Biochemist: The target is an NlpC/P60 domain-containing protein from Micrococcales, possibly just one domain: MGFDCSGLTQYAYKQAGIDLPRTSGQQVNAGTSISKSAAQSGDLVVWPGHIGVYAGGDKVVDAGRSAGAVTERTIWGSPTFISFR

The starting binder is a nanobody, numbered sequentially along its chain: EVQLAESGGGLVEPGGSLRLSCAASGRISSDYNLGWGRQAPGKQRELVATINSRGRTNYVDSVKGRFTISRDNAKNTVYLQMNSLKPEDTAVYYCNALRFEDIGDYSESWGQGTQVTVSS

Modelled complex:
Amino acid sequence: MGFDCSGLTQYAYKQAGIDLPRTSGQQVNAGTSISKSAAQSGDLVVWPGHIGVYAGGDKVVDAGRSAGAVTERTIWGSPTFISFR
Amino acid sequence: EVQLAESGGGLVEPGGSLRLSCAASGRISSDYNLGWGRQAPGKQRELVATINSRGRTNYVDSVKGRFTISRDNAKNTVYLQMNSLKPEDTAVYYCNALRFEDIGDYSESWGQGTQVTVSS
């Protein structure tokens, strides 16, 4: 089952206190790509096929494989950080 | 898909200035996020300046007030004006282009790099 920005991502952002509209790639392109060092809590963390919300401190809040579960975990790999600020 | 070619690097004394240019050899539509990254020896490459489709910019703290990114979509070119250069700015500078087809589905290109050396 695949996810887009509209469902689980909006839920995760809402839990971090940010209302993120349901979006397409075109709407994400309106954000600003930034380095990890410039990222702040609430920014998007994006991998191929996966997305989460930066929680600061090298942590991301993202949906696990369990339905309705979001977790905070250490960032892995080399994701892209996107800011709408 | 988009090919990027940097120019304008060189040797400069501390306090000096350089202007980097990046020519794209594919169509850079207005919805590309463009940027400059740098990689110092032994370190990971890091974006230091970015400019989005609306002209909004972002800079890491270490270059704020000294570096300015701009884009000229008509010329398929992005620039980095670097002022008040410090030895810590020594690195290979890479042009970056990023565009999302969908969230989590993106294309990203980096250029081959141009060396900037700040040394007395």

Where does it sit?

Structural biologist: Mainly along the target's Val28 to Ser37, where a helix runs into a loop. CDR1, CDR2 and part of the framework line this stretch, while CDR3 reaches toward the target's Val46 and Gly49. All structures and binding outcomes here are predictions, not measurements. Each mutant is compared with the template, the best design so far.

Biochemist: What happens with binder Asn33 to Gly and Leu98 to Arg?

Structural biologist: The calculation disfavors it, and no reliable pose emerges. In CDR1, Asn33 hydrogen-bonds to the target's backbone at Asn29, Gly31 and Ser33, which glycine's missing side chain cannot do. Arginine also brings charge to a CDR3 position that grazes target Ile82.

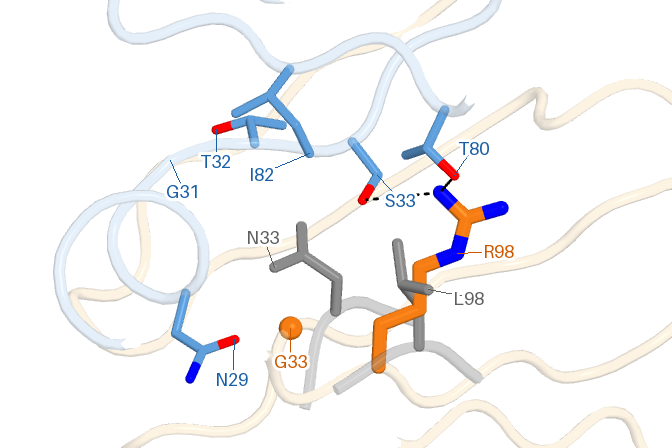
Asn33 to Gly and Leu98 to Arg near target Ser33 and Ile82, with old side chains gray, new ones orange and target residues blue. Only one of the repeated predictions is pictured each time, with dashes for its possible hydrogen bonds; some don't hold up in repeat predictions, and the text doesn't count them.

Biochemist: And Arg56 to His with Leu98 to Phe?

Structural biologist: This is a poorer predicted binder, with uncertain placement. Arg56 in CDR2 reaches the backbone of target Phe84 and Arg85. Histidine may fall short, or phenylalanine may be too bulky.

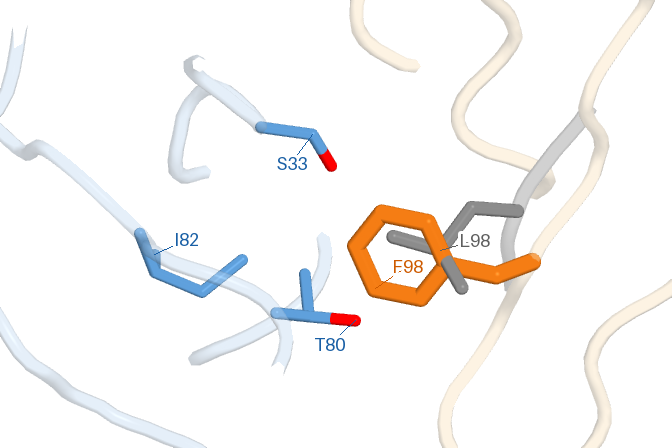
Leu98 to Phe beside target Ser33, Thr80 and Ile82.

Biochemist: What about Asn33 to Leu and Asn58 to Val?

Structural biologist: The modelled interface deteriorates sharply, leaving no dependable pose. Leucine resembles asparagine in size but cannot make its side-chain hydrogen bonds. Valine may also disturb the contact between Asn58 in CDR2 and target Ile34.

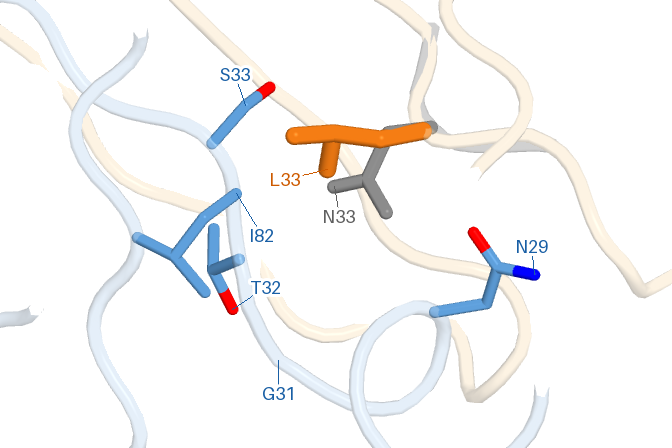
Asn33 to Leu, laid onto the earlier pose, near target Asn29, Gly31 and Ser33.

Biochemist: Arg56 to Lys with Ile103 to Leu?

Structural biologist: The calculation favors it, so it becomes the template. Lysine, still long and positive, keeps the bond to target Arg85's backbone, though not Phe84's. In CDR3, residue 103 trades packing against target Val28 and Ile51 for a backbone bond with Met1. Binder Asn52 stops resting against target Thr32. These exchanges don't clearly explain the gain.

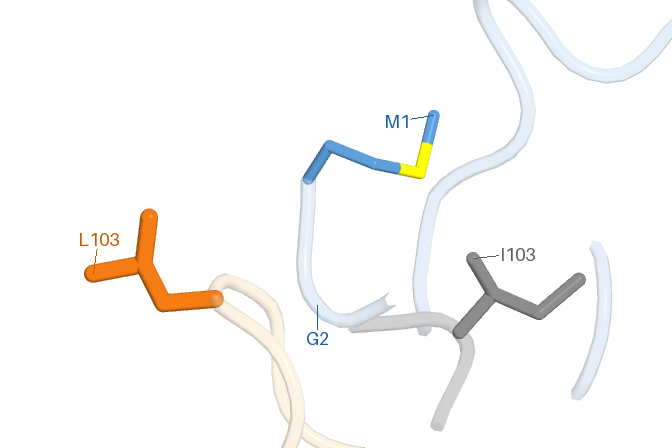
Ile103 to Leu near target Met1 and Gly2, with the old binder laid onto the new pose.

Biochemist: How do Gly104 to Phe and Tyr106 to Lys fare?

Structural biologist: Predicted binding is much poorer, and the pose is unresolved. In CDR3, Gly104 pairs backbone to backbone with target Gly49, a close approach that a ring could obstruct. Tyr106's ring against target Pro48 is removed too, so the cause is ambiguous.

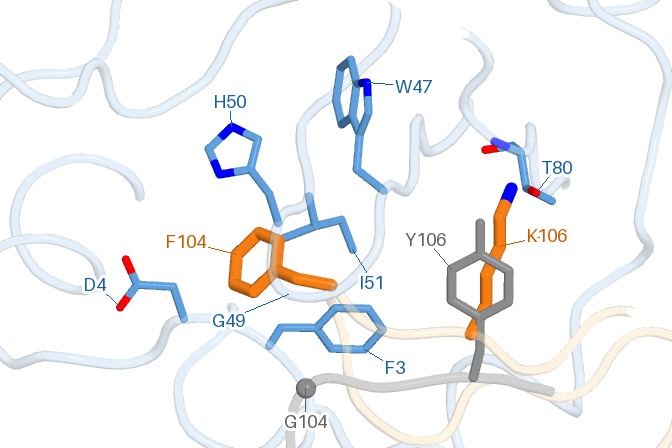
Gly104 to Phe and Tyr106 to Lys, laid onto the earlier pose, near target Trp47 and Gly49.

Biochemist: Suppose Gly104 to Phe comes with Asn52 to Ile?

Structural biologist: That is strongly disfavored, with no trustworthy placement. Asn52 in CDR2 hydrogen-bonds to target Thr32 and the backbone of Ala30. Isoleucine's side chain cannot, which may compound any crowding at 104.

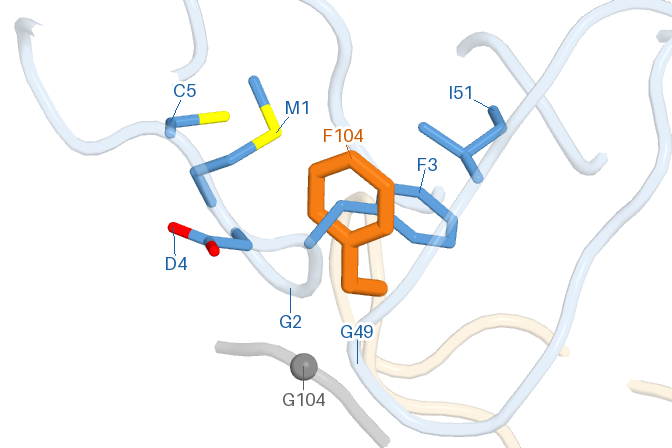
Gly104 to Phe, laid onto the earlier pose, near target Gly49 and Ile51.

Biochemist: Asn52 to Ser and Lys56 to Pro?

Structural biologist: The modelled interface deteriorates badly and its geometry is uncertain. Serine is polar but perhaps too short to bridge target Ala30 and Thr32. Proline removes the amine that reaches target Arg85 and could distort CDR2.

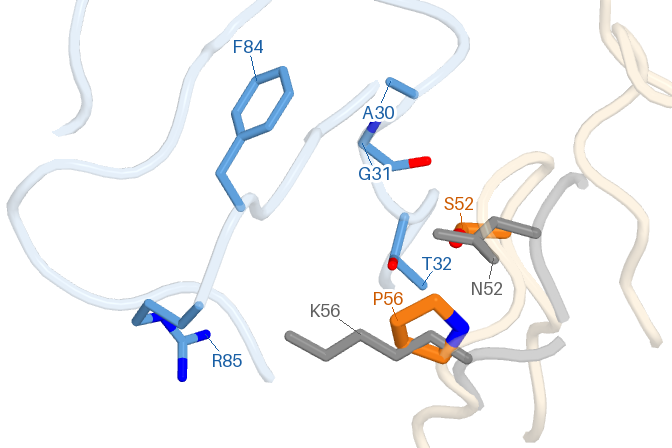
Asn52 to Ser and Lys56 to Pro, laid onto the earlier pose, near target Thr32 and Arg85.

Biochemist: What of Asn33 to Asp with Thr50 to Ile?

Structural biologist: It is a far poorer predicted binder, without a credible pose. Asn33 and CDR2's Thr50 both hydrogen-bond to target Ser33's backbone. Aspartate cannot donate to a carbonyl and isoleucine has no hydroxyl, so both contacts may suffer.

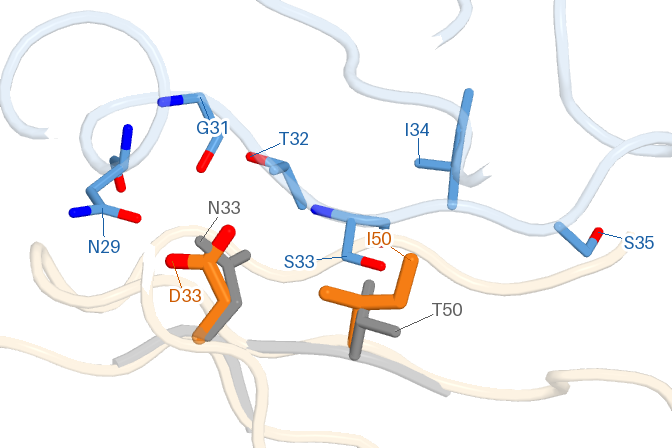
Asn33 to Asp and Thr50 to Ile, laid onto the earlier pose, around target Ser33.

Biochemist: Asn33 to Leu, paired with Leu98 to Ser?

Structural biologist: The calculation heavily disfavors it and settles on no clear arrangement. Leu98 only brushes target Ser33 and Thr80, so I suspect the lost Asn33 amide, although Leu98 could be supporting its own loop.

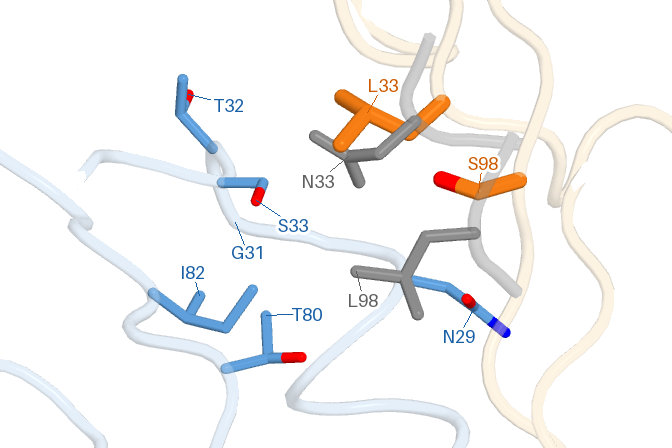
Asn33 to Leu and Leu98 to Ser near target Ser33 and Thr80.

Biochemist: And Asp31 to Glu with Asn52 to Phe?

Structural biologist: Predicted binding falls steeply, and the placement is unreliable. Asp31 in CDR1 lies against target Asn29, and glutamate lengthens it while keeping its charge. Replacing Asn52's hydrogen-bonding amide with a large ring seems the harsher change.

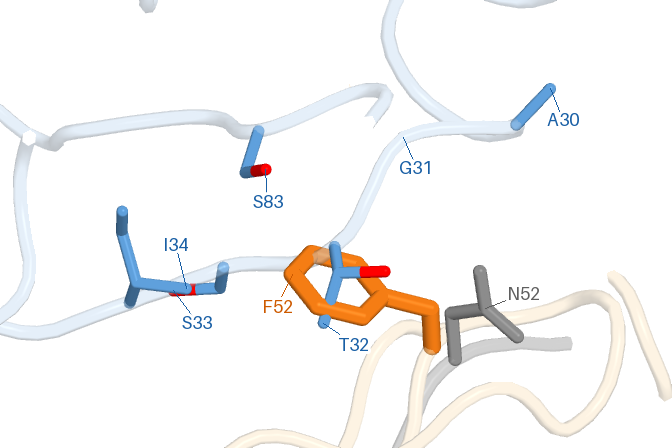
Asn52 to Phe, laid onto the earlier pose, near target Ala30 and Thr32.

Biochemist: Thr50 to Leu with Gly104 to Phe?

Structural biologist: The modelled interface is much worse, with no convincing pose. Leucine removes the hydroxyl facing target Ser33, and phenylalanine adds bulk by target Gly49. Phe104 recurs in disfavored mutants, but never alone.

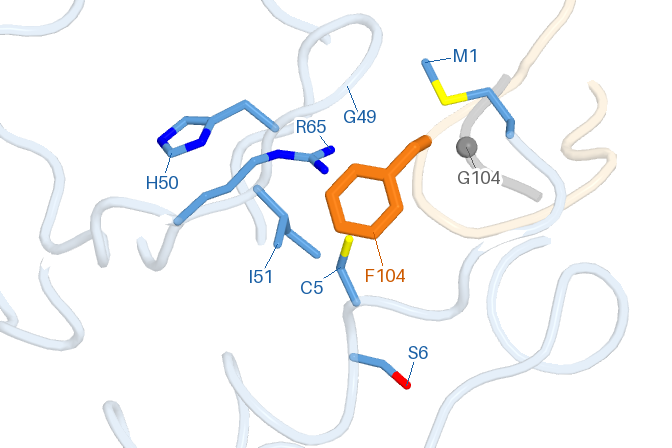
Gly104 to Phe near target Gly49, His50 and Ile51.

Biochemist: What about Leu103 to Asn and Tyr106 to Lys?

Structural biologist: The modelled interface improves greatly, and this becomes the template. Asn103 loses the bond to target Met1 and has no lasting partner. Lys106 leaves target Pro48 and just skims Ser78 and Thr80. Binder Asn52 regains its packing against target Thr32, while binder Phe100 loses packing against target Asn29 and Ile82.

The contacts don't account for so large a gain, though polar side chains may suit these loosely engaged positions. Since Lys106 is tolerated here, Phe104 looks the likelier problem in their earlier pairing.

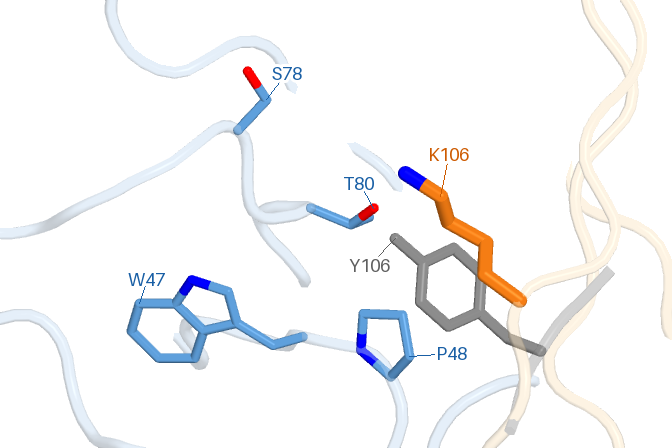
Tyr106 to Lys near target Pro48, Ser78 and Thr80.

Biochemist: Asn33 to Asp with Phe100 to Tyr?

Structural biologist: This is strongly disfavored, and its pose is doubtful. Phe100 in CDR3 nestles against target Val28, Val46 and Thr80, a largely nonpolar patch where a hydroxyl may fit badly. Asp33 also lacks the donor for the target's backbone at Gly31 and Ser33.

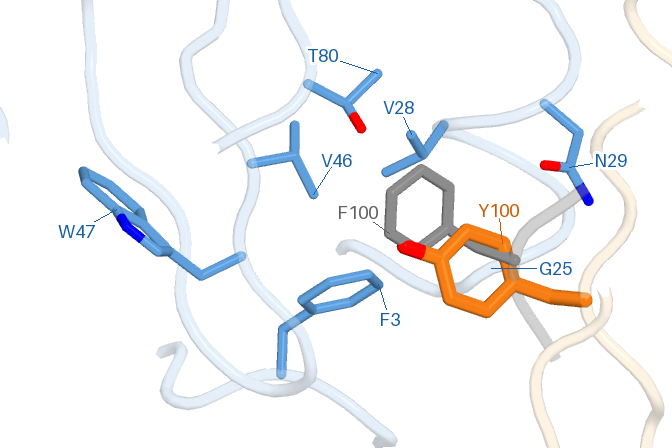
Phe100 to Tyr, laid onto the earlier pose, near target Val28, Val46 and Thr80.

Biochemist: How about Asn33 to Ser and Asp102 to Asn?

Structural biologist: It is a poorer predicted binder. In CDR3, residue 102 goes from grazing target Gly25 and Gln26 to hydrogen-bonding with the backbones of Gly2 and Gln26. But the shorter serine loses Asn33's bonds and only brushes target Ser33, and binder Asn52 loses its packing against target Thr32. Those losses apparently outweigh the gains.

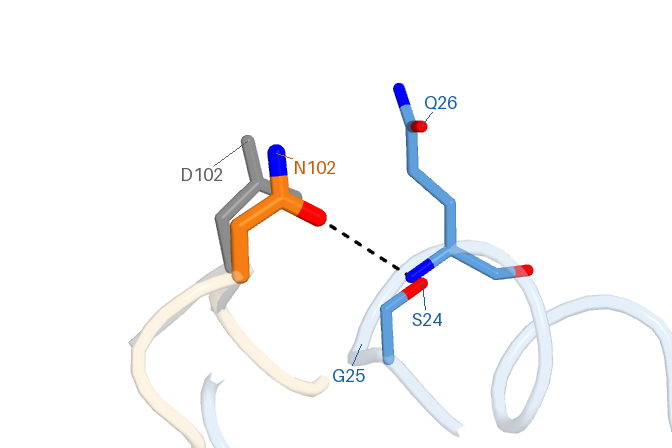
Asp102 to Asn beside target Ser24, Gly25 and Gln26.

Biochemist: Asn103 to Glu and Gly104 to Ser?

Structural biologist: The modelled interface deteriorates severely, with no secure placement. Asn103 has no steady contact to lose, so even a small side chain at 104 may upset the pairing with target Gly49. Glutamate's charge could also be responsible.

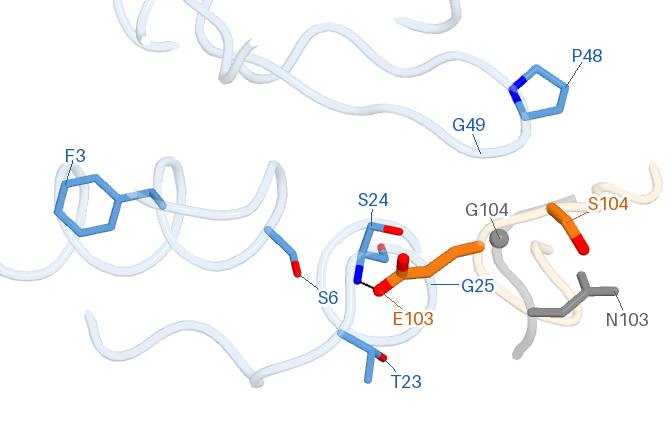
Asn103 to Glu and Gly104 to Ser near target Gly25, Pro48 and Gly49.

Biochemist: And Arg54 to Val with Glu101 to Pro?

Structural biologist: The calculation disfavors it. Valine drops the bond from CDR2's Arg54 to target Ala30's backbone, and proline loses CDR3's light touch on target Gly25. Framework Leu47 gains contacts along target Ser33 to Ser35, but binder Asn33 stops packing against target Thr32, and Asn52 and Lys56 lose their bonds to target Thr32 and Arg85. The whole interface seems to shift.

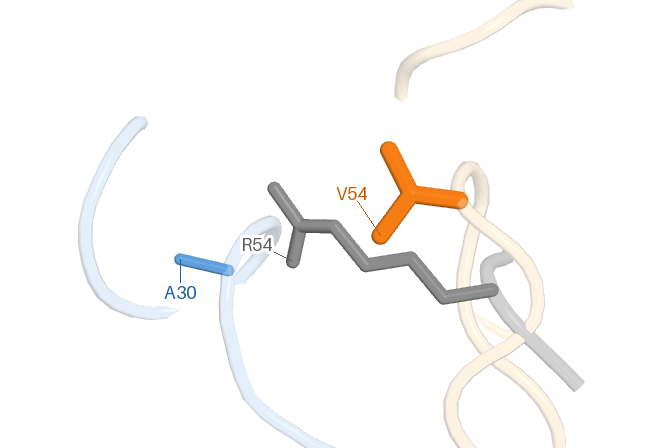
Arg54 to Val beside target Ala30.

Biochemist: Lys56 to His with Phe100 to Thr?

Structural biologist: Predicted binding is far poorer, and no pose is well supported. Threonine is probably too small to cover target Val28 and Val46, and histidine may not reach target Arg85.

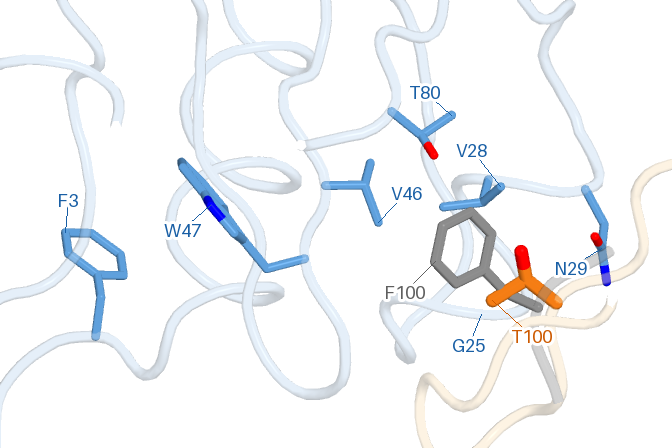
Phe100 to Thr near target Val28, Val46 and Thr80.

Biochemist: Asn52 to Leu and Arg99 to Lys?

Structural biologist: The calculation strongly disfavors it, and the nanobody docks differently. Residue 52 leaves target Ala30 and Thr32 to lie against Val70, Thr71 and Glu72. In CDR3, Lys99 loses arginine's faint contact with target Asn29. Losing Asn52's hydrogen bonds plausibly undermines the original pose.

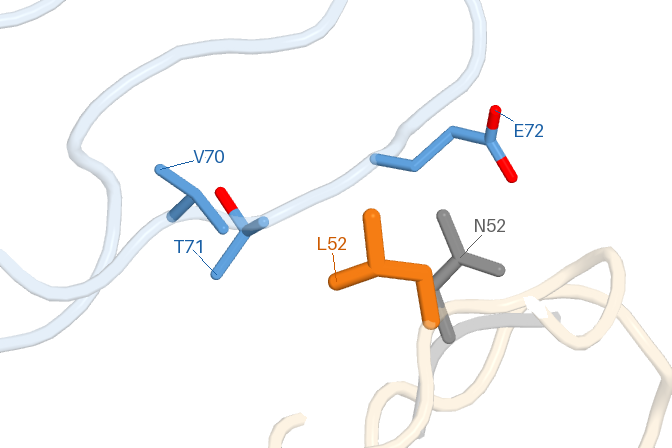
Asn52 to Leu near target Val70, Thr71 and Glu72, with the old binder laid onto the new pose.

Biochemist: Which design is best overall?

Structural biologist: The one carrying Arg56 to Lys, Ile103 to Asn by way of Leu, and Tyr106 to Lys. It is a far better predicted binder than the start, although its interface is only moderately certain: EVQLAESGGGLVEPGGSLRLSCAASGRISSDYNLGWGRQAPGKQRELVATINSRGKTNYVDSVKGRFTISRDNAKNTVYLQMNSLKPEDTAVYYCNALRFEDNGDKSESWGQGTQVTVSS

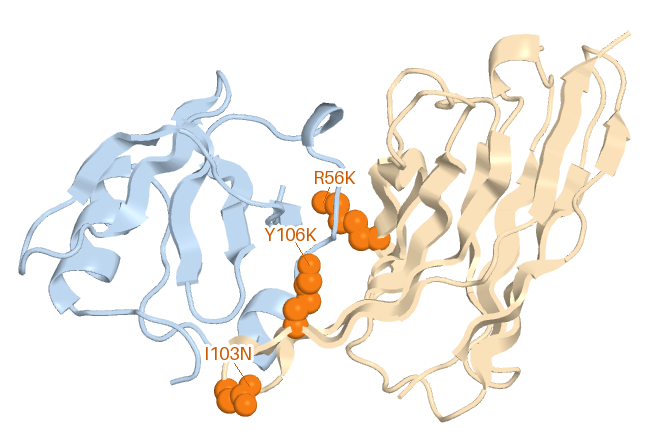
The final complex, target pale blue and binder pale orange, with side chains differing from the start as orange spheres.

Biochemist: So what does this target want from a binder?

Structural biologist: The predictions favor polar partners for its exposed backbone from Ala30 to Ser33: the binder's amides at Asn33 and Asn52, a hydroxyl at Thr50, and Arg54's long reach. They also favor a long, positive residue at 56 for target Arg85's backbone, Phe100 against the target's Val28, Val46 and Thr80, and glycine at 104 beside target Gly49. Binder Glu46 and Asn58 complete the interface along target Ile34 to Ser37.

The room for change seems to lie at 103 and 106, where asparagine and lysine are favored together. Mutants that replace Asn33, Thr50, Asn52, Phe100 or Gly104 are all disfavored, so avoid trading those polar groups for hydrocarbon, altering that ring or adding bulk at 104. Because the mutations come in pairs, each position's role remains an inference.